User: The target is a bacterial Tox-PAAR-like domain-containing protein, possibly just one domain of it.

Target sequence: MFPASTKQAGQCFAFPDVCKTPSPGGPVPIPYPNIGMVMQVQQESTKVKFAGKGAVTKKSKMNRSQGDEAGTAGGVVSNQNMGPVAYKQGSDKVKVEGQPTQHLTAMTGHNGSNANMPAGLQVVPSQVRVLVGL

Starting minibinder, 94 residues: DKLSDKEVIKLAKDVAKDLPVAKKVDFDKALIQKVAAKNVKIPKDYPGVKVKKKGDFTFFVRTMTITILGKPRYFMGIAIVNKDKLYTVTPKPQ

Predicted starting complex, target first:
């Protein structure tokens, strides 16, 4: 069982998030970290709360990310940097408003729906009181 | 693309073999991307990233351990670069 994701806190992390970076010889791809802050999530549940804050589901998305700011020429796959972070799967056992609830270690896609780095994870918990099964 | 998934996994296993985390992740269930990319560069100040060169390949390796309720979970991300190709390998965490 893992701590449930909520709007209170948490961080999602991906590496390598390869973005093209301006240089004198033209854009150069560089692998960056990419970090999504779960407290910035949109479309969290307004009906279901875990530990007093809206539950995060597979429908929920962080619109911006951090870590690849210098990669302004964009991700090598998605052409985005500092872009959206979305949850990919979540719990098979616990649904909130018909959507899989998210949790610590939940998989994320970073920098767009055709993710520049599709194998991210929530690595910092939102809270530690409510645990969910996978 | 020049390398198969099996060849990419073999390269990733070989570069990571001496890292303790490599024994804690599942390379056979890894997520793999294959992308055209030229002249991938090593960041000057990038803590936690190990860089290794072998033959025509440059490898960027990062590991992370998260402790959940007293139990560790292990994560690894690998970028493999040659001349004009980038492969990313993310073994399944256990």
């Amino acid at each position: 069982m893992f701590p449930a994701s909520t709007k209170q806190a948490g961080q999602c992390f991906a590496f390598p998030d390869v973005c093209k970076t301006p240089s004198p010889g033209g854009p150069v791809p560089i692998p960056y970290p990419n970090i999504g802050m779960v407290m910035q999530v949109q479309q969290e549940s307004t009906k279901v709360k875990f530990a007093g804050k809206g539950a995060v589901t597979k429908k929920s998305k962080m619109n911006r990310s951090q870590g690849d700011e210098a990669g302004t020429a964009g991700g090598v796959v998605s052409n985005q940097n500092m872009g959206p972070v979305a949850y990919k799967q979540g719990s098979d056992k616990v649904k909130v408003e018909g959507q899989p609830t998210q949790h610590l270690t939940a998989m994320t896609g970073h920098n767009g729906s055709n993710a520049n780095m599709p194998a991210g994870l929530q690595v910092v918990p939102s809270q530690v009181r409510v645990l969910v099964g996978l | 693309d020049k390398l198969s998934d099996k060849e990419v996994i073999k390269l990733a296993k070989d570069v990571a073999k001496d890292l303790p985390v490599a024994k804690k992740v599942d390379f056979d269930k890894a997520l793999i991307q294959k992308v055209a990319a030229k002249n991938v560069k090593i960041p000057k100040d990038y803590p936690g990233v190990k860089v290794k060169k072998k033959g025509d390949f440059t490898f960027f390796v990062r590991t992370m351990t998260i402790t959940i309720l007293g139990k560790p979970r292990y994560f690894m991300g690998i970028a493999i670069v040659n001349k004009d190709k980038l492969y990313t390998v993310t073994p399944k965490p256990q």

What is the site like?

Expert: It is largely hydrophobic, made of strands and loops that include the target's Phe13, Phe15, Pro16, Pro29 to Pro31 and Met117 to Val123. All structures and binding outcomes here are computed predictions, with nothing measured.

User: In the binder, what does K41L do? This loop lysine lies against target Val28 and shares a backbone hydrogen bond with Pro29.

Expert: The variant ranks worse than the start, with no reliable pose. Leucine could make the same backbone bond, so the contacts leave the drop unexplained.

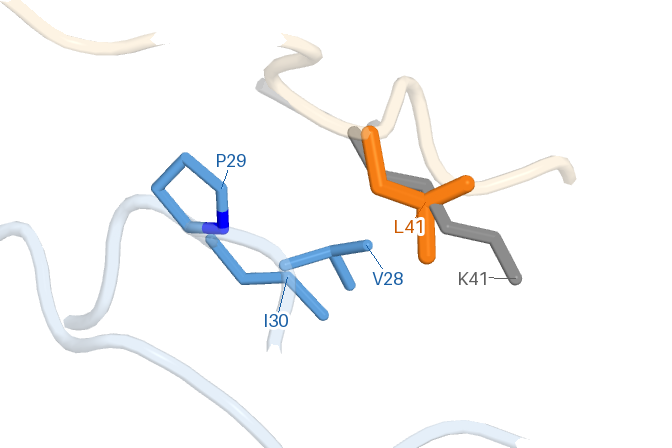
K41L beside target Val28, Pro29 and Ile30, with the old side chain gray, the new one orange and target residues blue. In every panel, a dashed line is a polar contact in that particular model; a bond that most other predictions lack is treated as absent in the text.

User: And T88Y? The threonine, on strand 5, touches target Pro16.

Expert: The modelled interface improves, making this the best design so far. Tyr88 hydrogen-bonds to the target's Pro16 backbone and contacts Pro16, Met117, Pro118 and Ala119. Its longer reach probably helps, though the pose also shifts and changes contacts elsewhere.

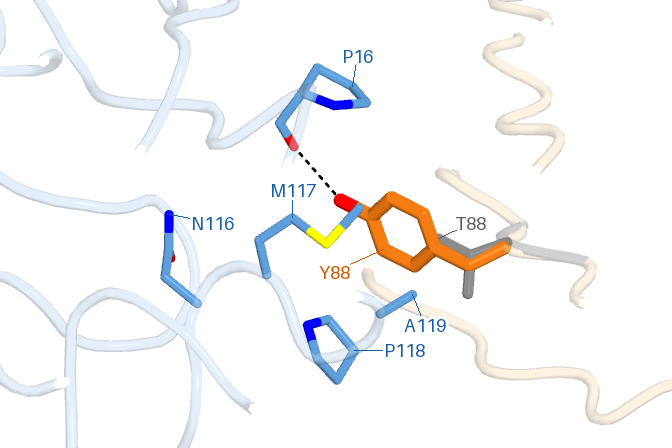
T88Y with target Pro16 and Asn116 to Ala119, the old binder overlaid on the new pose.

User: With Tyr88 kept, what about L31F? The leucine, on strand 1, now rests on target Met107.

Expert: It ranks far lower, and the binder cannot be placed with confidence. The contacts offer no clear reason.

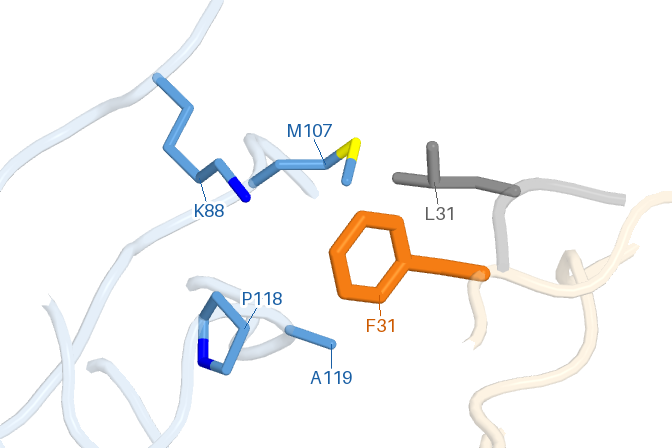
L31F near target Lys88, Met107, Pro118 and Ala119.

User: What about I42P, at a loop residue with no consistent target contact?

Expert: The model predicts it to be very damaging. The proline only grazes target Ile30, and binder Val40 loses target Val18. Proline may constrain the backbone unfavorably next to Lys41.

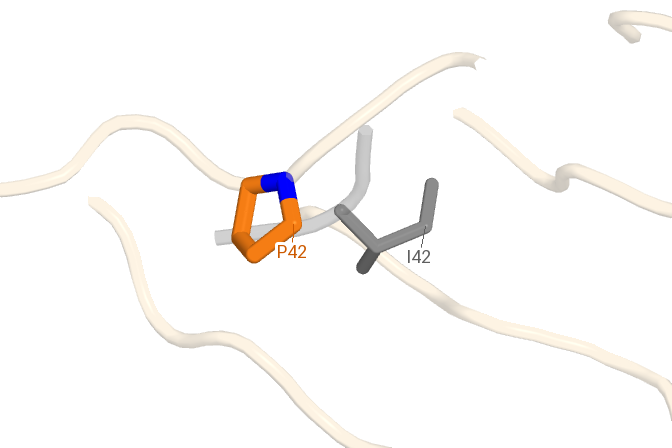
I42P, with no target residue close enough to draw.

User: And Y46M/V49T? Both loop residues touch target Phe15, and Tyr46 also meets Pro33.

Expert: The pair ranks much worse and gives no dependable pose. Losing an aromatic ring or adding a polar group could spoil the packing around Phe15, but the effects cannot be separated.

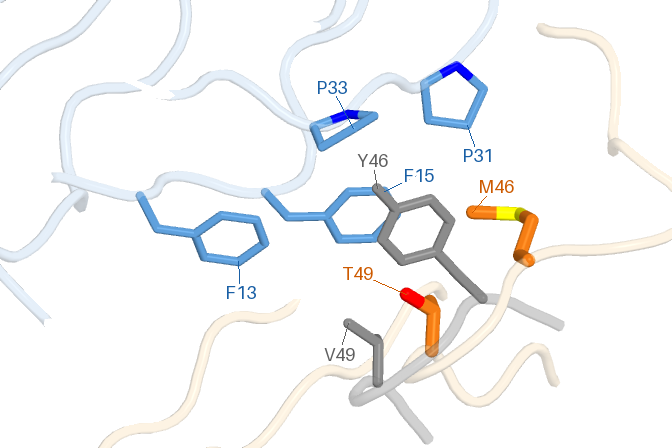
Y46M/V49T with target Phe13, Phe15, Pro31 and Pro33.

User: How does F60Y fare? This strand 3 phenylalanine sits against target Phe15 and Pro16.

Expert: It is far less likely to bind, by the model, and its placement is uncertain. The added hydroxyl may lack room or a hydrogen-bond partner on this nonpolar patch.

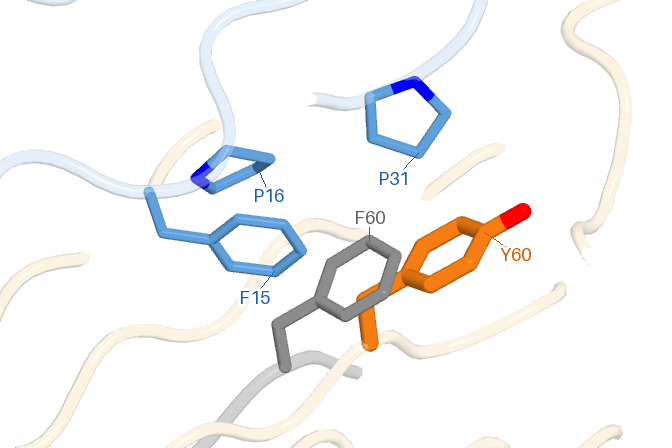
F60Y with target Phe15, Pro16 and Pro31.

User: What about L69V/L86F? Loop residue Leu69 touches target Leu131, and Leu86 on strand 5 touches target Val18.

Expert: The variant ranks far lower, without a trustworthy pose. Both positions stay hydrophobic, so size or shape may matter at either one.

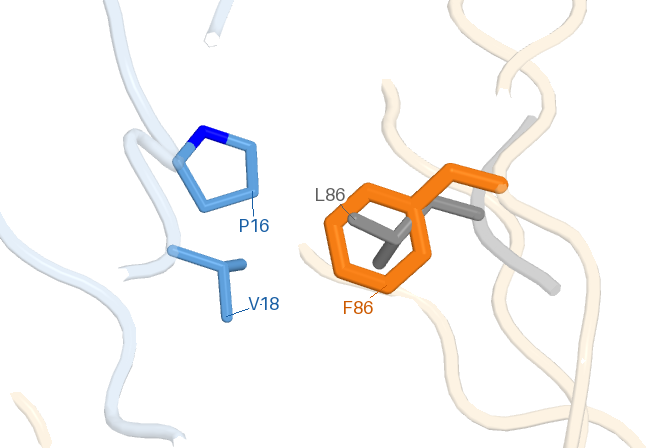
L86F beside target Pro16 and Val18.

User: And V49A, changing that valine against target Phe15 on its own?

Expert: The modelled interface deteriorates sharply. The binder adopts a different pose, where Ala49 has no lasting target contact. Alanine is probably too short to maintain the packing on Phe15.

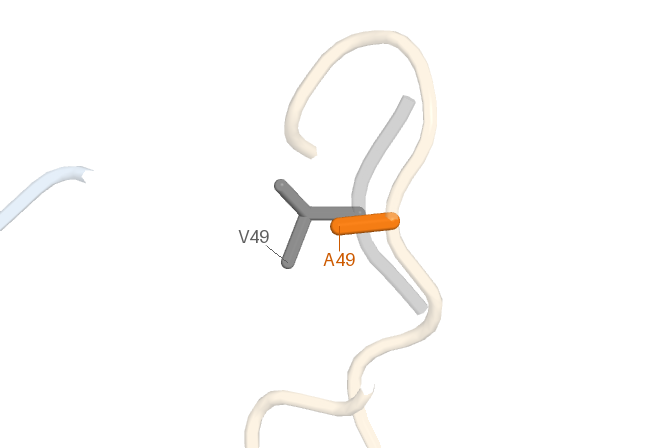
V49A with the old binder overlaid on the new pose and no target residue near enough to draw.

User: What does A37Y do? The loop alanine contacts target Val76.

Expert: It ranks far worse, and no convincing pose emerges. There may be too little space for a large ring.

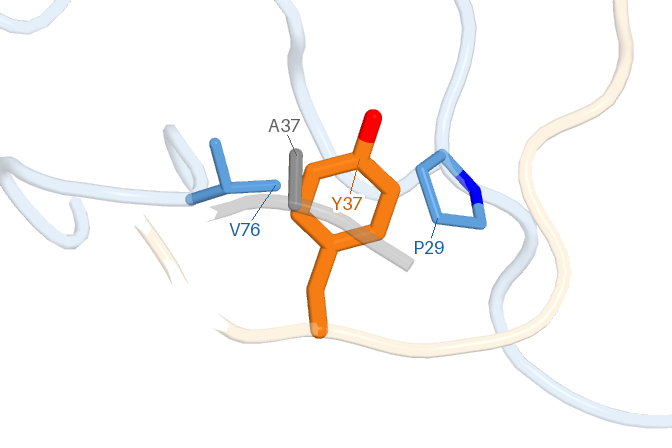
A37Y near target Pro29 and Val76.

User: And R73Q? The arginine, on strand 4, lies against target Phe2.

Expert: This is predicted to be strongly damaging, leaving the pose unresolved. Arginine's long, positively charged side chain suits an aromatic face, and shorter, neutral glutamine may be a poor substitute.

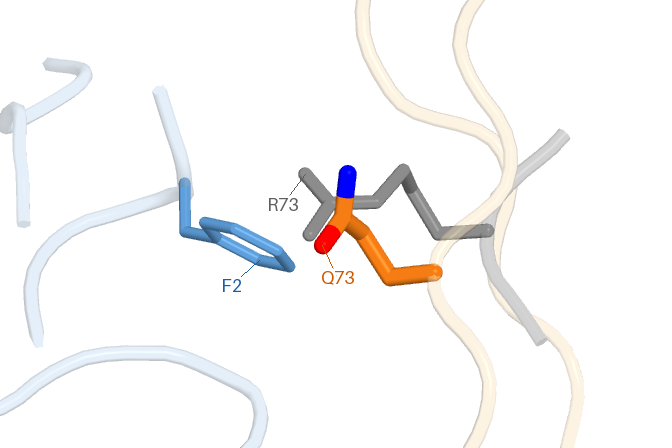
R73Q beside target Phe2.

User: What about M64Q? The methionine, on strand 3, touches target Val123.

Expert: It ranks higher and becomes the best design so far. Gln64 hydrogen-bonds to the Val123 backbone, which plausibly helps fix the strand in place. Binder Arg73 also gains a bond to the target's Met1 backbone, and binder Phe75 reaches Val123.

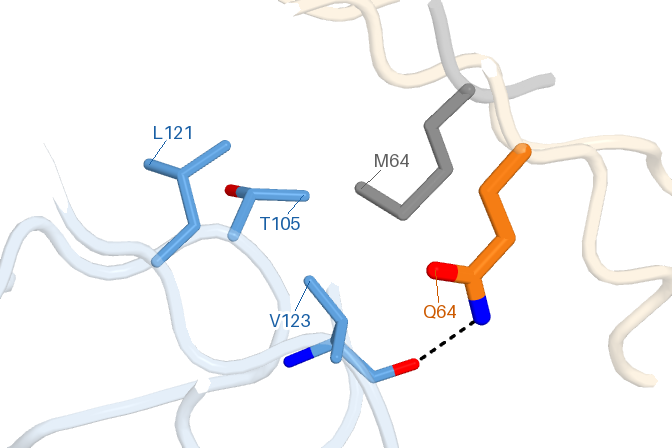
M64Q with target Thr105, Leu121 and Val123.

User: Carrying Tyr88 and Gln64, how does R62F fare? This strand 3 arginine rests on target Phe13.

Expert: It is much less likely to bind, by the model, and has no reliable pose. Arginine's flexibility or charge may suit Phe13 better than a rigid ring does.

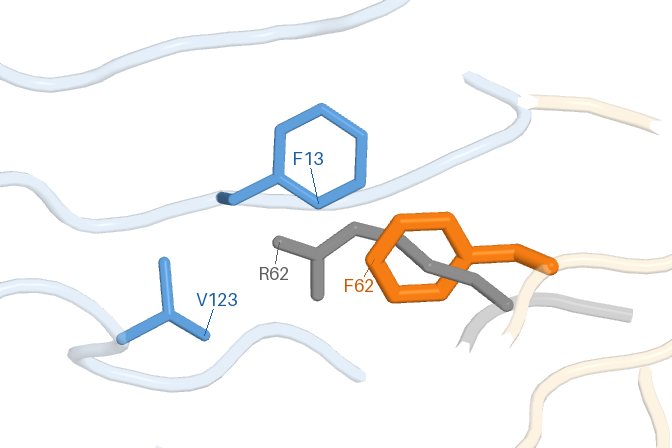
R62F near target Phe13 and Val123.

User: And L31F/F57N? Leu31 touches target Met107, while Phe57 on strand 3 has no regular target contact.

Expert: The pair is predicted to be advantageous and is now the best design so far. Phe31 stays on Met107, and Asn57 makes no stable contact. Binder Thr90 gains Met107, while Tyr88 loses its packing and hydrogen bond with target Pro16. L31F alone ranked far lower before Gln64 was present, so context seems to matter, and neither mutation can take sole credit.

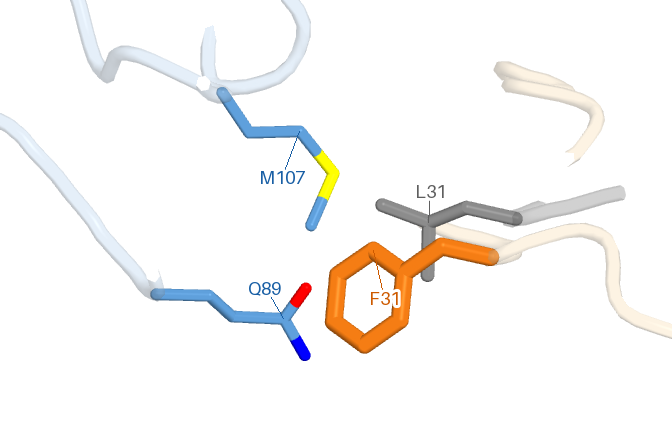
L31F with target Gln89 and Met107.

User: With that pair added, what about R73Q/A79I, both on strand 4? Arg73 contacts target Phe2 and the Met1 backbone, and Ala79 touches target Pro16.

Expert: The variant ranks far worse and cannot be positioned confidently. That fits the earlier R73Q result, so the effect of the bulkier isoleucine remains unknown.

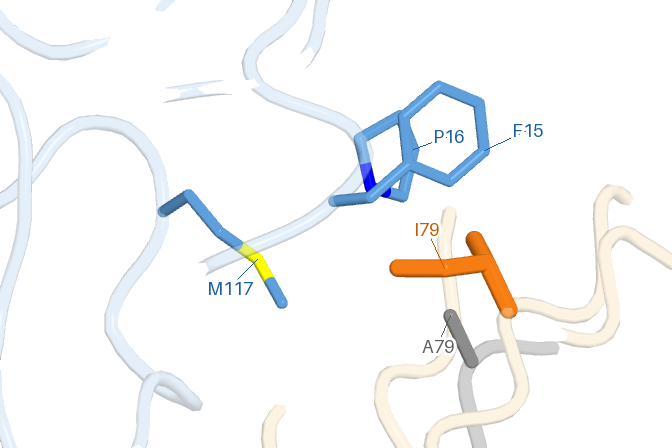
A79I near target Phe15, Pro16 and Met117.

User: And V40P/Y46P? Val40 lies against target Val18 and Pro31, and Tyr46 against target Phe15.

Expert: It ranks much lower, with an uncertain pose. The prolines could distort the loop, and Tyr46's ring is lost too, so the cause is ambiguous.

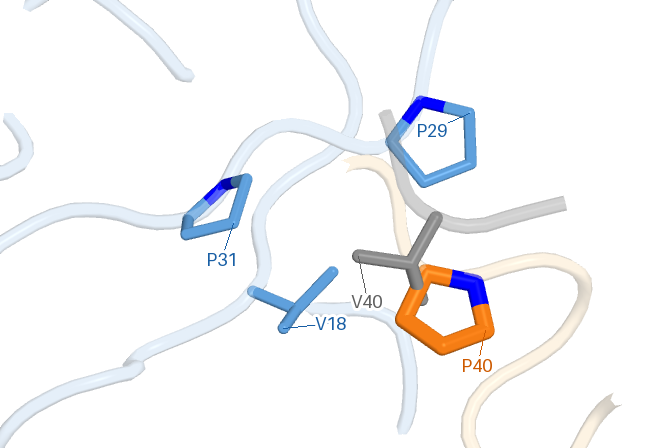
V40P with target Val18, Pro29 and Pro31, the variant overlaid on the earlier pose.

User: What does A36L/V49I do? Ala36 on strand 1 brushes target Val76 and Val77, and Val49 touches target Phe15.

Expert: The modelled interface deteriorates greatly. Leu36 only skims Val76 and Ile49 keeps Phe15, but binder Gln33 loses its hydrogen bonds to target Lys88 and the Pro118 backbone. Extra bulk at either position may displace strand 1.

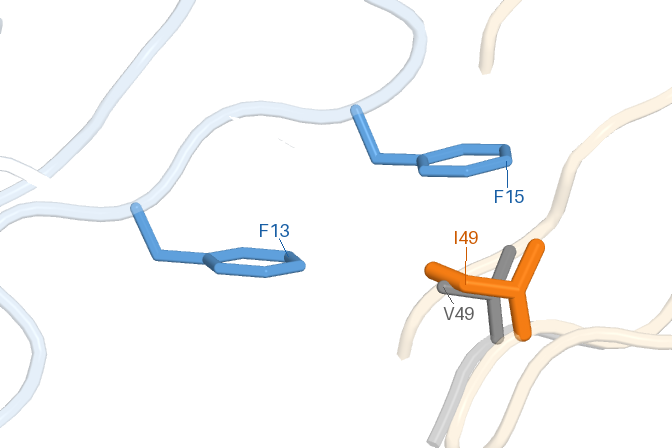
V49I beside target Phe13 and Phe15.

User: And A37L? The alanine now makes only slight contact with target Val76.

Expert: It ranks far worse. The pose changes, and Leu37 finds no consistent partner. Taken with A37Y, this suggests the position needs to stay small.

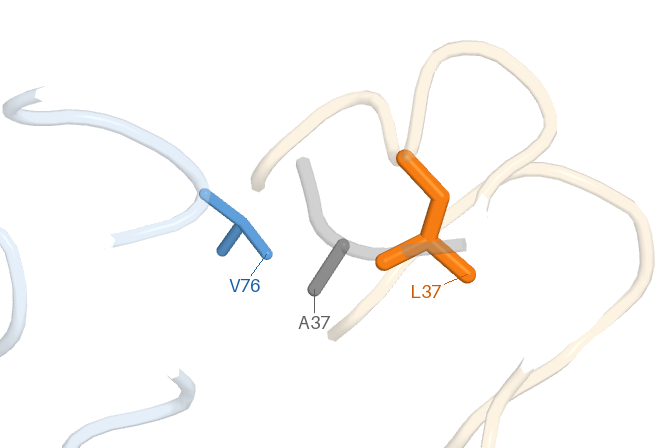
A37L near target Val76.

User: What about Y88M? The tyrosine currently covers target Met117, Pro118 and Ala119.

Expert: It is predicted to be tolerated, ranking about the same, so Tyr88 stays. In a shifted pose, Met88 touches target Pro16 and Met117, while binder Phe31 moves from target Met107 onto Met117, Pro118 and Ala119. That may compensate for the missing ring.

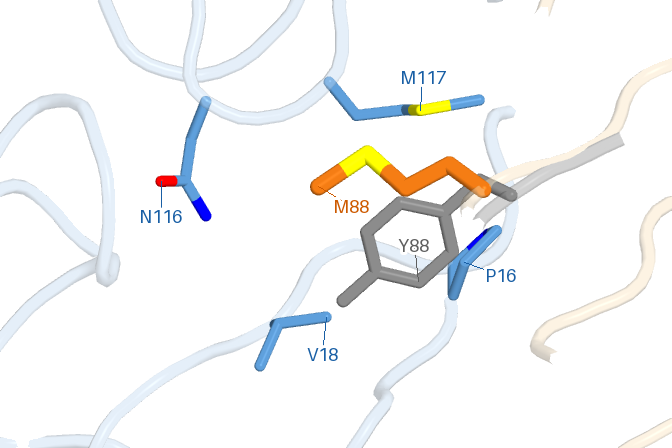
Y88M with target Pro16, Val18, Asn116 and Met117, the old binder overlaid on the new pose.

User: Which design comes out best overall?

Expert: The one carrying L31F/F57N/M64Q/T88Y. It ranks far higher than the start, with a confidently predicted interface.

Final sequence: DKLSDKEVIKLAKDVAKDLPVAKKVDFDKAFIQKVAAKNVKIPKDYPGVKVKKKGDNTFFVRTQTITILGKPRYFMGIAIVNKDKLYYVTPKPQ

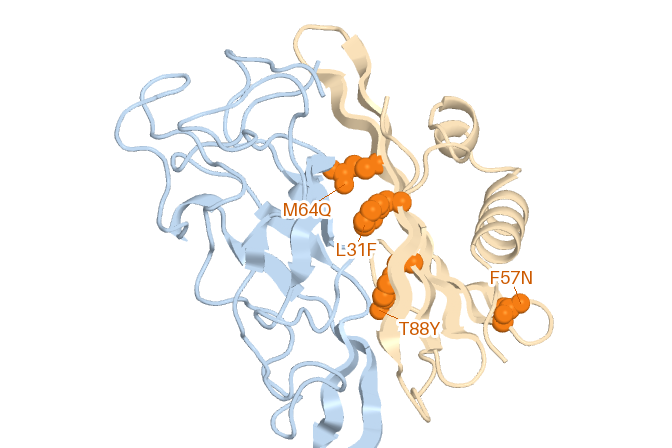
The final complex, with the target pale blue, the binder pale orange and side chains that differ from the start as orange spheres.

User: What does this target want from a binder?

Expert: The predictions favor closely fitted hydrophobic packing, supported by hydrogen bonds to the target's backbone. Binder position 88 prefers a long side chain that reaches target Met117, with tyrosine and methionine both serving. Position 64 favors glutamine, bonded to the target's Val123 backbone.

The predictions also favor keeping binder Phe60 and Val49 against target Phe15, probably along with Tyr46, and keeping Arg62 and Arg73 against target Phe13 and Phe2. Binder Lys41 is best left beside target Val28 and Pro29. Phe31 on target Met107 is supported only in a design that also has Asn57 and Gln64.

They argue against bulk at binder position 37, a hydroxyl on Phe60, shortening Val49, replacing either arginine, and proline in the loop around positions 40 to 46.